The target is a PAS domain-containing protein.

Target sequence: MEEVCEQLKPILEESEQAIYVYLDDDHKICNKKFASLLGYSSAMEWSEIQESLLDTCVEDDGSRETLVSAYQNAVESFTGSCIDVTWKKKNGNNVKTKLILVPYIYNNHLFALHFVSKD

Starting nanobody, numbered sequentially along the chain: QVKLQESGGGLVQPGESLTLSCAVSVRYFSAYNLGWYRQAPGKQREMVASIDVYGYTKYLDSVKGRFTVSRDNTKNTVKLQMNSLKPEDTAIYYCNAETTRNGELYEYWGQGTQVTVSS

Structure prediction before any mutation:
Amino acid sequence: MEEVCEQLKPILEESEQAIYVYLDDDHKICNKKFASLLGYSSAMEWSEIQESLLDTCVEDDGSRETLVSAYQNAVESFTGSCIDVTWKKKNGNNVKTKLILVPYIYNNHLFALHFVSKD
Amino acid sequence: QVKLQESGGGLVQPGESLTLSCAVSVRYFSAYNLGWYRQAPGKQREMVASIDVYGYTKYLDSVKGRFTVSRDNTKNTVKLQMNSLKPEDTAIYYCNAETTRNGELYEYWGQGTQVTVSS
């Protein structure tokens, strides 16, 4: 899994877009733009949250269900999608976003890149 | 071929603990929502606990605070830690795995493991 993280680092660090990745071993990583979008002081602070992503950072069941189905389709069908998610920021306020999920495979690890745009 | 195999059931006294484990043989375990259901004689099967692809958990109200579901994507296992067991928890416990492929839900079940809490 370290190899996957090293592969993704240049994309995450250089991108002008907010990006997060949920790896197939339950590790999560993001870039600074995504962490800032949710009000976290760093990508590491967000990545080290021990509670589930959907419990900590997602406000409503509709957004949770949409994210789960999109991730399943990305991995099971190698299918990209565009979805709407309402996030809960660290301060408790909400932010509405569009997510583009893109399936990604590297060294037999299959997961999805999540590109996040504020609405 | 999808195969789910439960273990860890048995006979215990009220107030004791058990850990159920389910080994899940699937291609992309990380794409599956996982859950534990139970069925007592003469009753309908009910969801006890679930954990989705992003680690979000749900629990039956009567087990909240006593039961904990967890997943290990590196070992392809889902576990149910059952604390403070009561006679009403007596049932056959079933492992469940579900995913979405091409917009359609696919669901798989284990054979079940008996949990008996003496009265």
């Amino acid at each position: 899994m370290e190899e996957v993280c090293e592969q993704l680092k240049p994309i995450l660090e250089e991108s002008e877009q907010a990006i997060y990745v949920y790896l197939d071993d339950d590790h999560k990583i993001c870039n600074k733009k995504f962490a800032s979008l949710l009000g976290y002081s760093s990508a590491m602070e967000w990545s080290e949250i021990q509670e589930s992503l959907l419990d900590t950072c997602v406000e409503d069941d509709g957004s949770r269900e949409t994210l789960v189905s999109a991730y399943q389709n990305a991995v099971e069908s190698f299918t990209g999608s565009c979805i709407d998610v309402t996030w809960k920021k660290k301060n408790g306020n909400n932010v509405k976003t569009k997510l583009i999920l893109v399936p990604y495979i590297y060294n037999n690890h299959l997961f999805a890149l999540h590109f996040v745009s504020k609405d | 071929q999808v195969k789910l195999q439960e273990s860890g059931g048995g006979l215990v006294q009220p107030g004791e603990s058990l850990t159920l484990s389910c080994a899940v043989s699937v291609r992309y375990f990380s794409a599956y929502n996982l859950g534990w259901y139970r069925q007592a004689p003469g009753k309908q099967r009910e969801m006890v606990a679930s954990i989705d692809v992003y680690g979000y958990t749900k629990y039956l109200d009567s087990v909240k605070g006593r039961f904990t579901v967890s997943r290990d994507n590196t070992k392809n296992t889902v576990k149910l830690q059952m604390n403070s067991l009561k006679p009403e928890d007596t049932a056959i416990y079933y492992c469940n795995a579900e995913t979405t492929r091409n917009g359609e839900l696919y669901e798989y079940w284990g054979q079940g493991t008996q949990v008996t809490v003496s009265s």

All structures and binding effects described here come from computation, not measurement.

Does the binder mutant Y28->W + E98->D leave binding intact?

Result: Yes, and it is predicted to improve it. In CDR1, Y28 rests against target V75 and L110, and the larger tryptophan keeps both while also reaching I105. In CDR3, the shorter D98 preserves the backbone hydrogen bond to target Q72. Elsewhere, binder Y32 gains a hydrogen bond to target E76, and binder N73 loses one to target D26. Fuller coverage of a hydrophobic patch may explain the gain, but neither mutation is tested alone. This mutant becomes the working design.

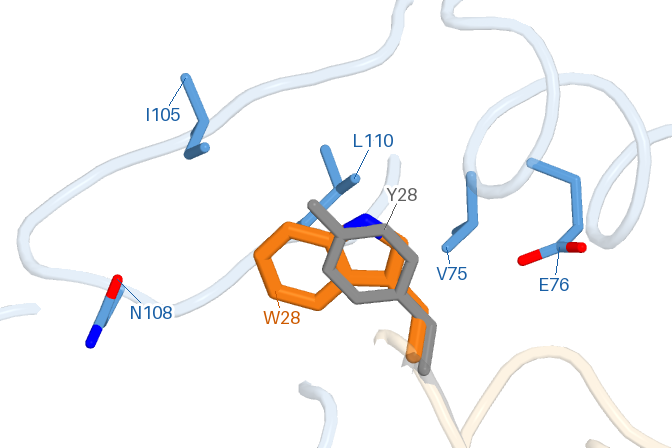
Y28->W beside target V75, I105 and L110, with the old side chain gray, the new one orange and target residues blue. Throughout, dashed lines are the polar contacts of just the one model drawn; some don't hold up in repeat predictions, and the text doesn't count them.

Is complex formation with the target favoured or disfavoured by G55->E + T99->N?

Result: Neither; predicted formation is about the same. In CDR3, N99 adds a hydrogen bond to target E76, which threonine only leans on. In CDR2, G55 grazes target Y22 and S52, whereas glutamate meets the like-charged D26. Binder W28 also loses target V75 and I105. Gains and losses may cancel, and the working design is unchanged.

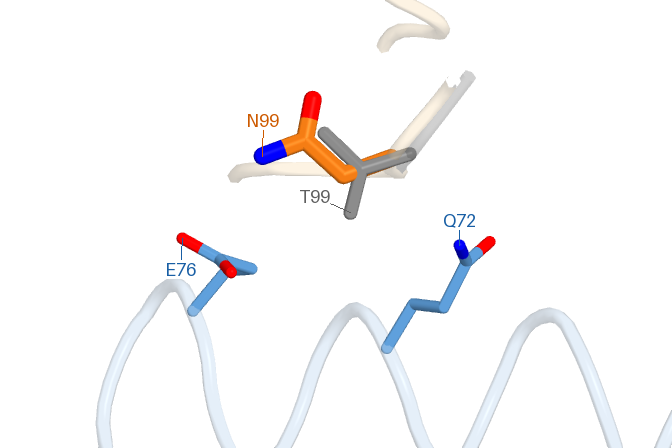
T99->N with target Q72 and E76.

How does A31->L + V53->I affect this binder compared with the working design?

Result: It is predicted to underperform by a wide margin. A31 in CDR1 makes a backbone hydrogen bond to target Q72, and V53 in CDR2 nestles against the helical target residues V68, Y71 and Q72. The mutant cannot be placed reliably on the target, so its contacts are unknown. One or both sites may lack room for a larger side chain.

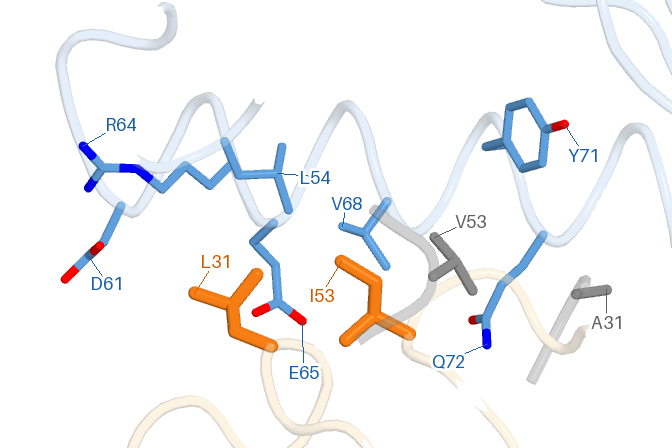
A31->L + V53->I with target residues including V68, Y71 and Q72.

Does T99->N + R101->E raise binding?

Result: It doesn't; it lowers predicted binding. R101 in CDR3 forms a salt bridge with target E76, while glutamate hardly engages it. N99 stays against E76, but binder Y32 loses its hold there. Since T99->N also appears in a neutral mutant, reversing the charge beside an acidic residue is the likelier cause.

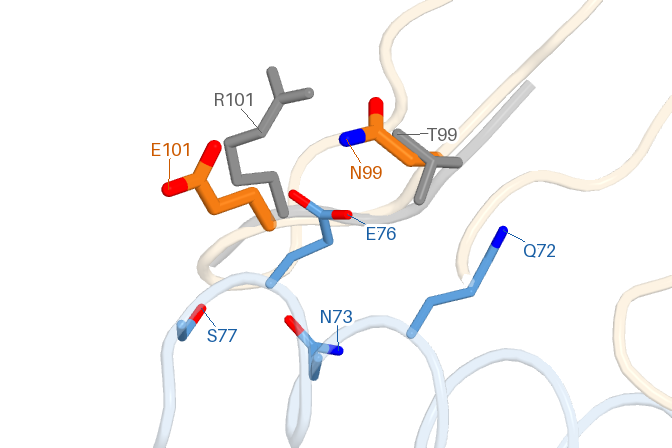
T99->N + R101->E with target Q72, N73, E76 and S77.

Is T100->R + G103->D likely to be harmful to binding?

Result: No, it is predicted to be beneficial. In CDR3, T100 hydrogen bonds to target Q72, and the longer arginine instead contacts and bonds to S69. D103 keeps glycine's backbone hydrogen bond to target N73 and adds one through its carboxylate, a natural partner for an amide. Binder Y56 also gains contact with target R64. Both mutations enter the working design, although this comparison cannot divide the credit.

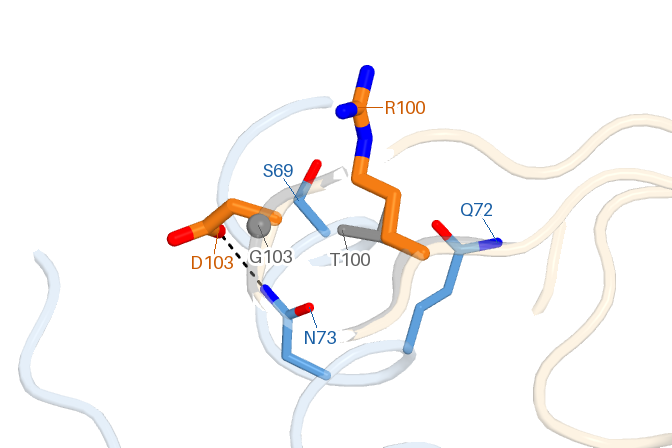
T100->R + G103->D with target S69, Q72 and N73.

Were the binder to carry D103->F, how would it fare relative to the working design?

Result: Far worse, by prediction. Phenylalanine lies against target N73 and retains the backbone hydrogen bond, but its ring cannot replace the side-chain bond. Farther away, binder S30 loses target D24, and the binder's framework N73 loses its bonds to target D24 and D26. This lone mutation suggests that polar pairing matters more than bulk at position 103.

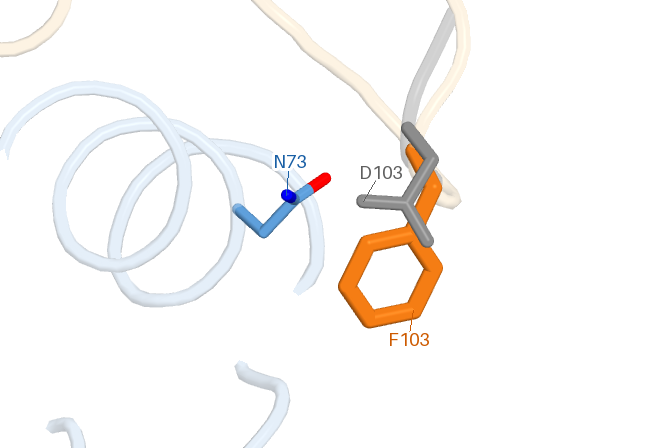
D103->F with target N73.

Does G55->D + T99->P leave binding intact?

Result: No, it severely impairs predicted binding. Unlike glycine, binder D55 hydrogen bonds to the backbone of target D25, but this brings like charges together. Proline gives up most of threonine's contact with target E76 and may constrain CDR3, while binder Y32 also loses E76. Repulsion, loop strain or both could be responsible.

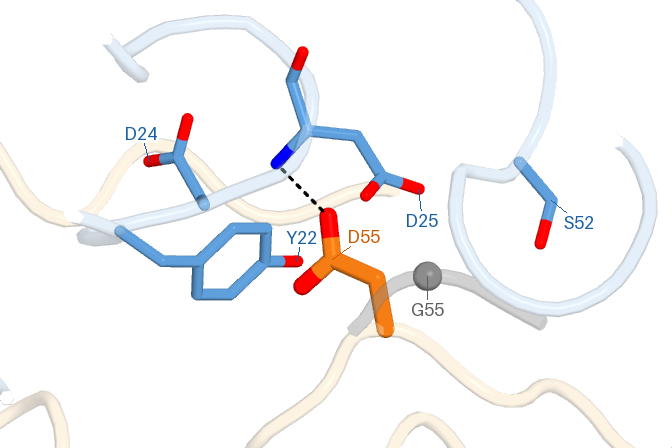
G55->D with target Y22, D24, D25 and S52.

Is complex formation favoured or disfavoured by T57->K?

Result: Favoured, according to the prediction. Neither threonine nor lysine at this CDR2 position holds a lasting contact with the target, so direct contacts do not explain the gain. The changes lie elsewhere: binder W28 picks up target H109, while binder S30 and N73 bond to the backbones of target L110 and L23, respectively. Binder W28 and A31 let go of target V75. The effect may be indirect, and K57 joins the working design.

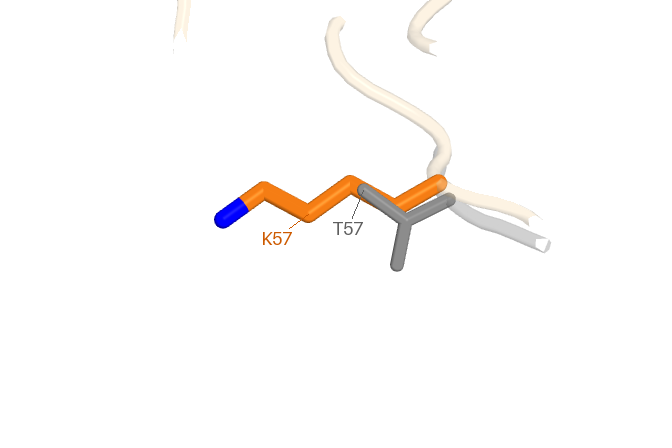
T57->K, with no target residue near enough to show.

How does T99->Q + D103->T compare with the working design?

Result: It is expected to underperform badly. Q99 adds a hydrogen bond to target E76, and new contacts form around target Q72. However, binder R101 loses its salt bridge to E76, and T103 keeps only the backbone bond to target N73. The new interactions seem not to repay those lost from the charged side chains, though neither mutation is isolated.

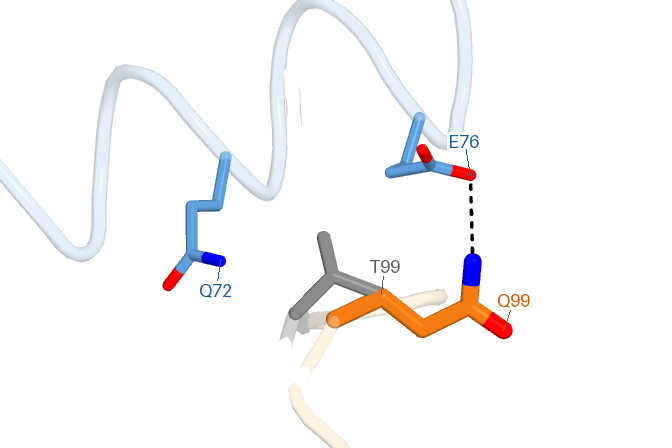
T99->Q with target Q72 and E76.

Does N33->Q + Y54->W raise binding?

Result: It doesn't; predicted binding falls steeply. Y54 in CDR2 sits among target Y22, L53, L54, L67, V68, Y71 and H114, with a backbone hydrogen bond to Y22 and a side-chain bond to H114. Tryptophan keeps much of the packing but loses these bonds and the L53 contact. In CDR1, Q33 settles against target V68, which asparagine only brushes. A poor fit of the larger ring is a plausible cause, though Q33 may contribute.

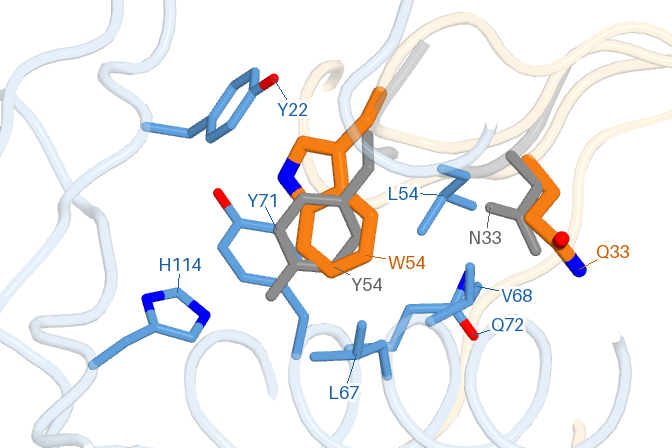
N33->Q + Y54->W with target residues including Y22, V68, Y71 and H114.

Is Y56->V + T99->I likely to be harmful to binding?

Result: Yes, it is predicted to be very harmful. Y56 in CDR2 spans target L54, D55 and R64, while the small valine reaches only L54. I99 touches target Q72 as well as E76, but binder N102 loses its backbone bond to target S77 and binder R100 leaves target S69. Either the lost aromatic surface or a disturbed CDR3 could account for the drop.

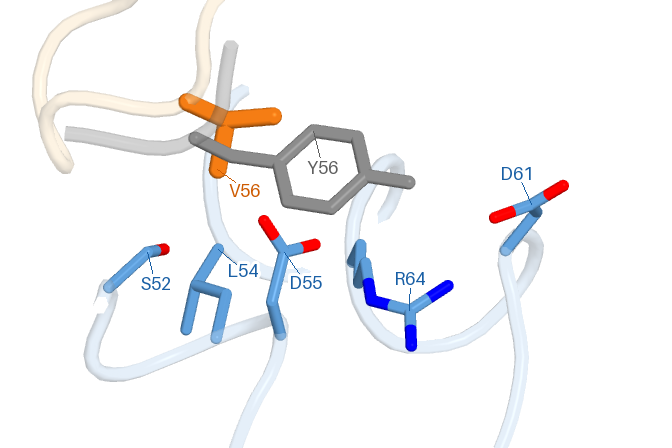
Y56->V with target residues including L54, D55 and R64.

Were the binder to carry Y54->I + Y56->N, how would it fare against the target?

Result: It is expected to fare far worse than the working design. Isoleucine preserves the backbone bond to target Y22 and much of the hydrophobic contact, but misses L53 and H114. N56 scarcely reaches target L54 and gives up D55 and R64. Binder N102 also loses bonds to target N73 and S77. Smaller side chains seem unable to cover the surface that these tyrosines share.

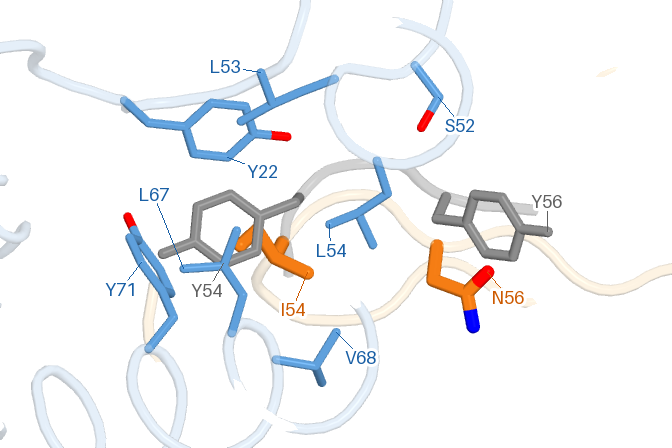
Y54->I + Y56->N with target residues including Y22, L53, L54 and Y71.

Does V53->M + N102->H leave binding intact?

Result: No, modelled binding is greatly impaired. V53 fits against target V68, Y71 and Q72, while N102 in CDR3 hydrogen bonds to target N73 and S77. No dependable arrangement of the mutant complex emerges, so new contacts offer no explanation. This echoes the mutant containing V53->I and hints at limited space, but each carries a second mutation.

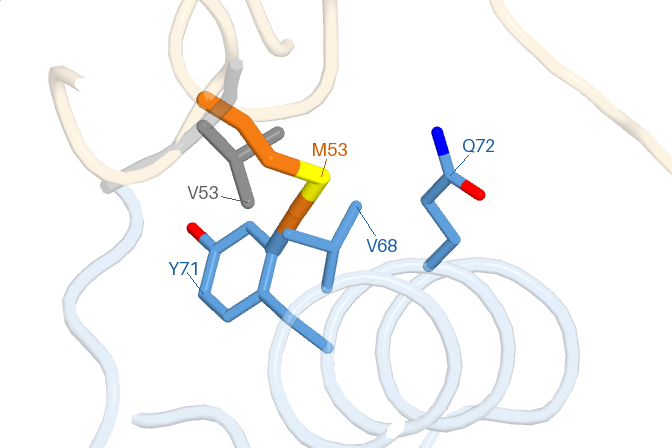
V53->M with target V68, Y71 and Q72.

Is complex formation favoured or disfavoured by R100->E?

Result: Neither; it is essentially unaffected in the prediction. In the working design, R100 now simply rests on target S69. Glutamate hydrogen bonds to target S69 and N73, and its backbone also pairs with that of N73. These partners are polar but uncharged, which may be why either charge is tolerated. The working design keeps R100.

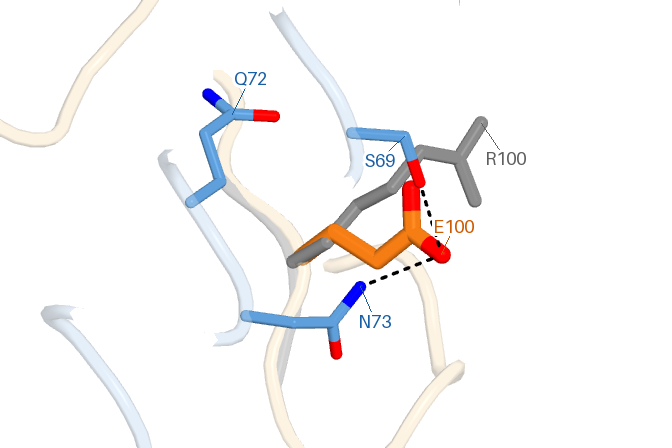
R100->E with target S69, Q72 and N73.

How does Y54->S + R101->S affect the binder compared with the working design?

Result: It is predicted to fall far short. S54 retains the backbone bond to target Y22 but packs against only V68 and Y71. S101 loses the salt bridge to target E76 and finds no stable partner. The binder shifts, bringing its D72 near the like-charged target D24. Each serine removes a substantial interaction, so both may contribute.

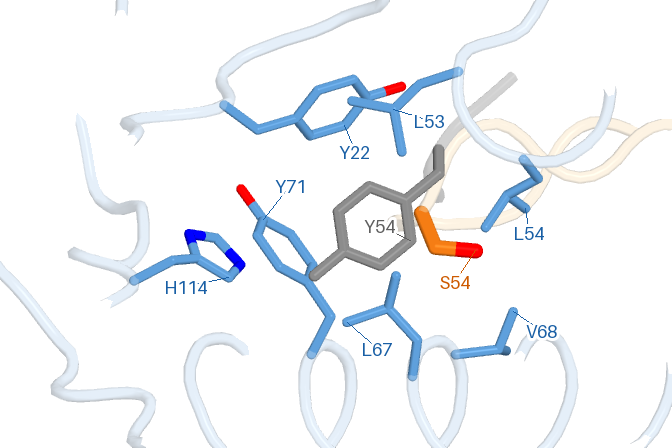
Y54->S with target residues including Y22, V68, Y71 and H114.

Does Y54->V raise binding?

Result: It doesn't; it sharply lowers computed binding. Valine touches target L54, V68 and Y71, but loses the hydrogen bonds to Y22 and H114 along with the rest of tyrosine's packing. The binder moves, and its D52 and V53 come away from target V68. This mutant isolates position 54 and suggests that the tyrosine anchors CDR2 in a way a small hydrophobic residue cannot.

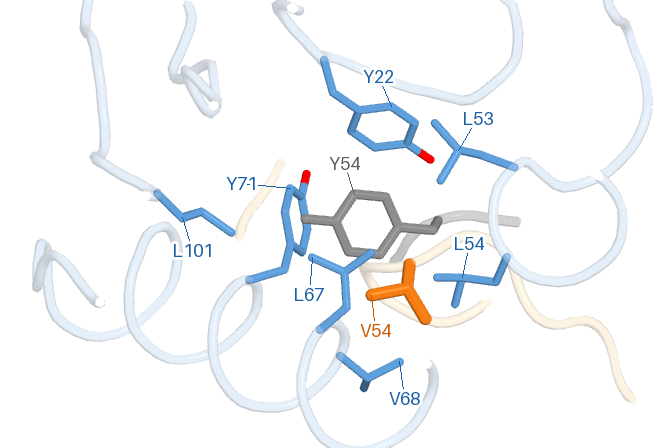
Y54->V with target residues including Y22, L54, V68 and Y71.

Is Y32->R likely to be harmful to binding?

Result: No, it is predicted to be neutral. Y32 in CDR1 now only skims target Q72 and E76, whereas arginine forms a salt bridge with E76. Meanwhile, binder A31 loses that same residue, and binder S30 loses its bond to the backbone of target L110. These losses may offset the new bridge, and Y32 stays.

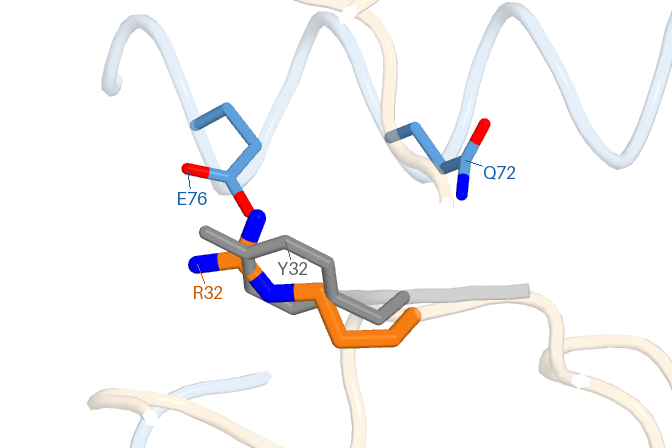
Y32->R with target Q72 and E76.

Were the binder to carry N33->H + Y54->H, how would it fare relative to the working design?

Result: Much worse, as modelled. H33 has no persistent target contact, where asparagine has only faint ones. H54 keeps the backbone bond to target Y22 but loses L53 and H114. The binder shifts, and its A31 loses the backbone bond to target Q72. Histidine may be too short to stand in for tyrosine, though an effect of H33 cannot be excluded.

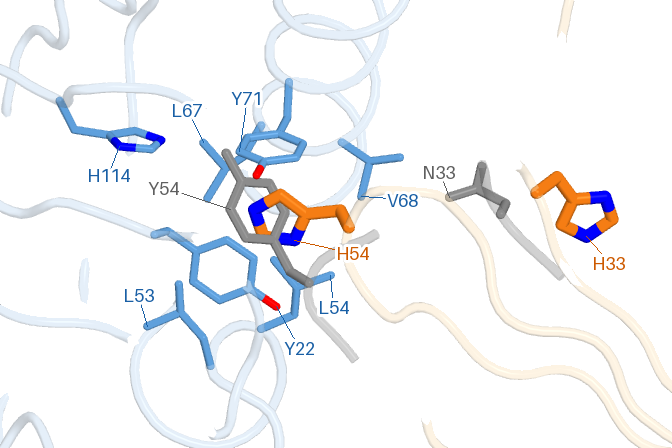
N33->H + Y54->H with target residues including Y22, L53, Y71 and H114.

The best design overall carries Y28->W + T57->K + E98->D + T100->R + G103->D. It is predicted to bind far better than the starting nanobody, and its interface is modelled with confidence.

Final sequence: QVKLQESGGGLVQPGESLTLSCAVSVRWFSAYNLGWYRQAPGKQREMVASIDVYGYKKYLDSVKGRFTVSRDNTKNTVKLQMNSLKPEDTAIYYCNADTRRNDELYEYWGQGTQVTVSS

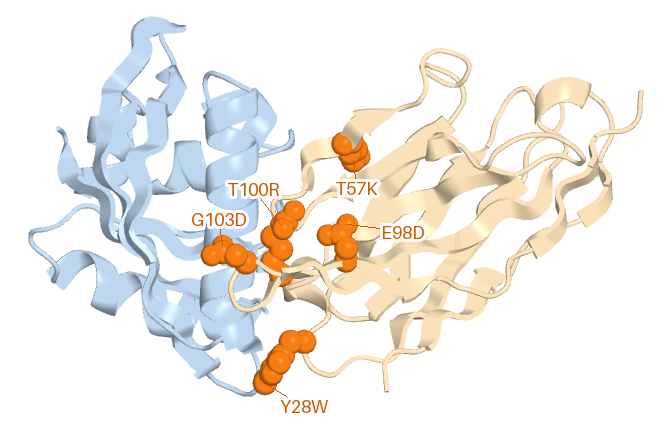
The whole final complex, with the target pale blue, the binder pale orange and side chains that differ from the start as orange spheres.

Against this target, the predictions favour a binder with tyrosine at position 54, where it fills a largely hydrophobic site and hydrogen bonds to target H114. Every mutant that replaces it fares far worse, even with another aromatic ring. A compact V53 and an aromatic Y56 appear to support it, although that evidence comes from paired mutations.

In CDR3, the predictions favour polar partners for the target helix: a positive R101 for target E76, an aspartate at 103 for target N73, and probably N102 for target S77. Binder position 100 accepts either arginine or glutamate. Tryptophan at 28, against target I105 and L110, is favoured together with binder D98, and lysine at 57 helps without a steady contact of its own.

The predictions argue against replacing binder Y54 or D103 and, less directly, against removing the charge at 101, enlarging 31 or 53, shrinking 56, or combining an acid at 55 with proline at 99. An extra hydrogen bond or salt bridge to target E76 brings no predicted gain in the mutants that make it from position 99 or from arginine at 32, where established contacts are lost at the same time.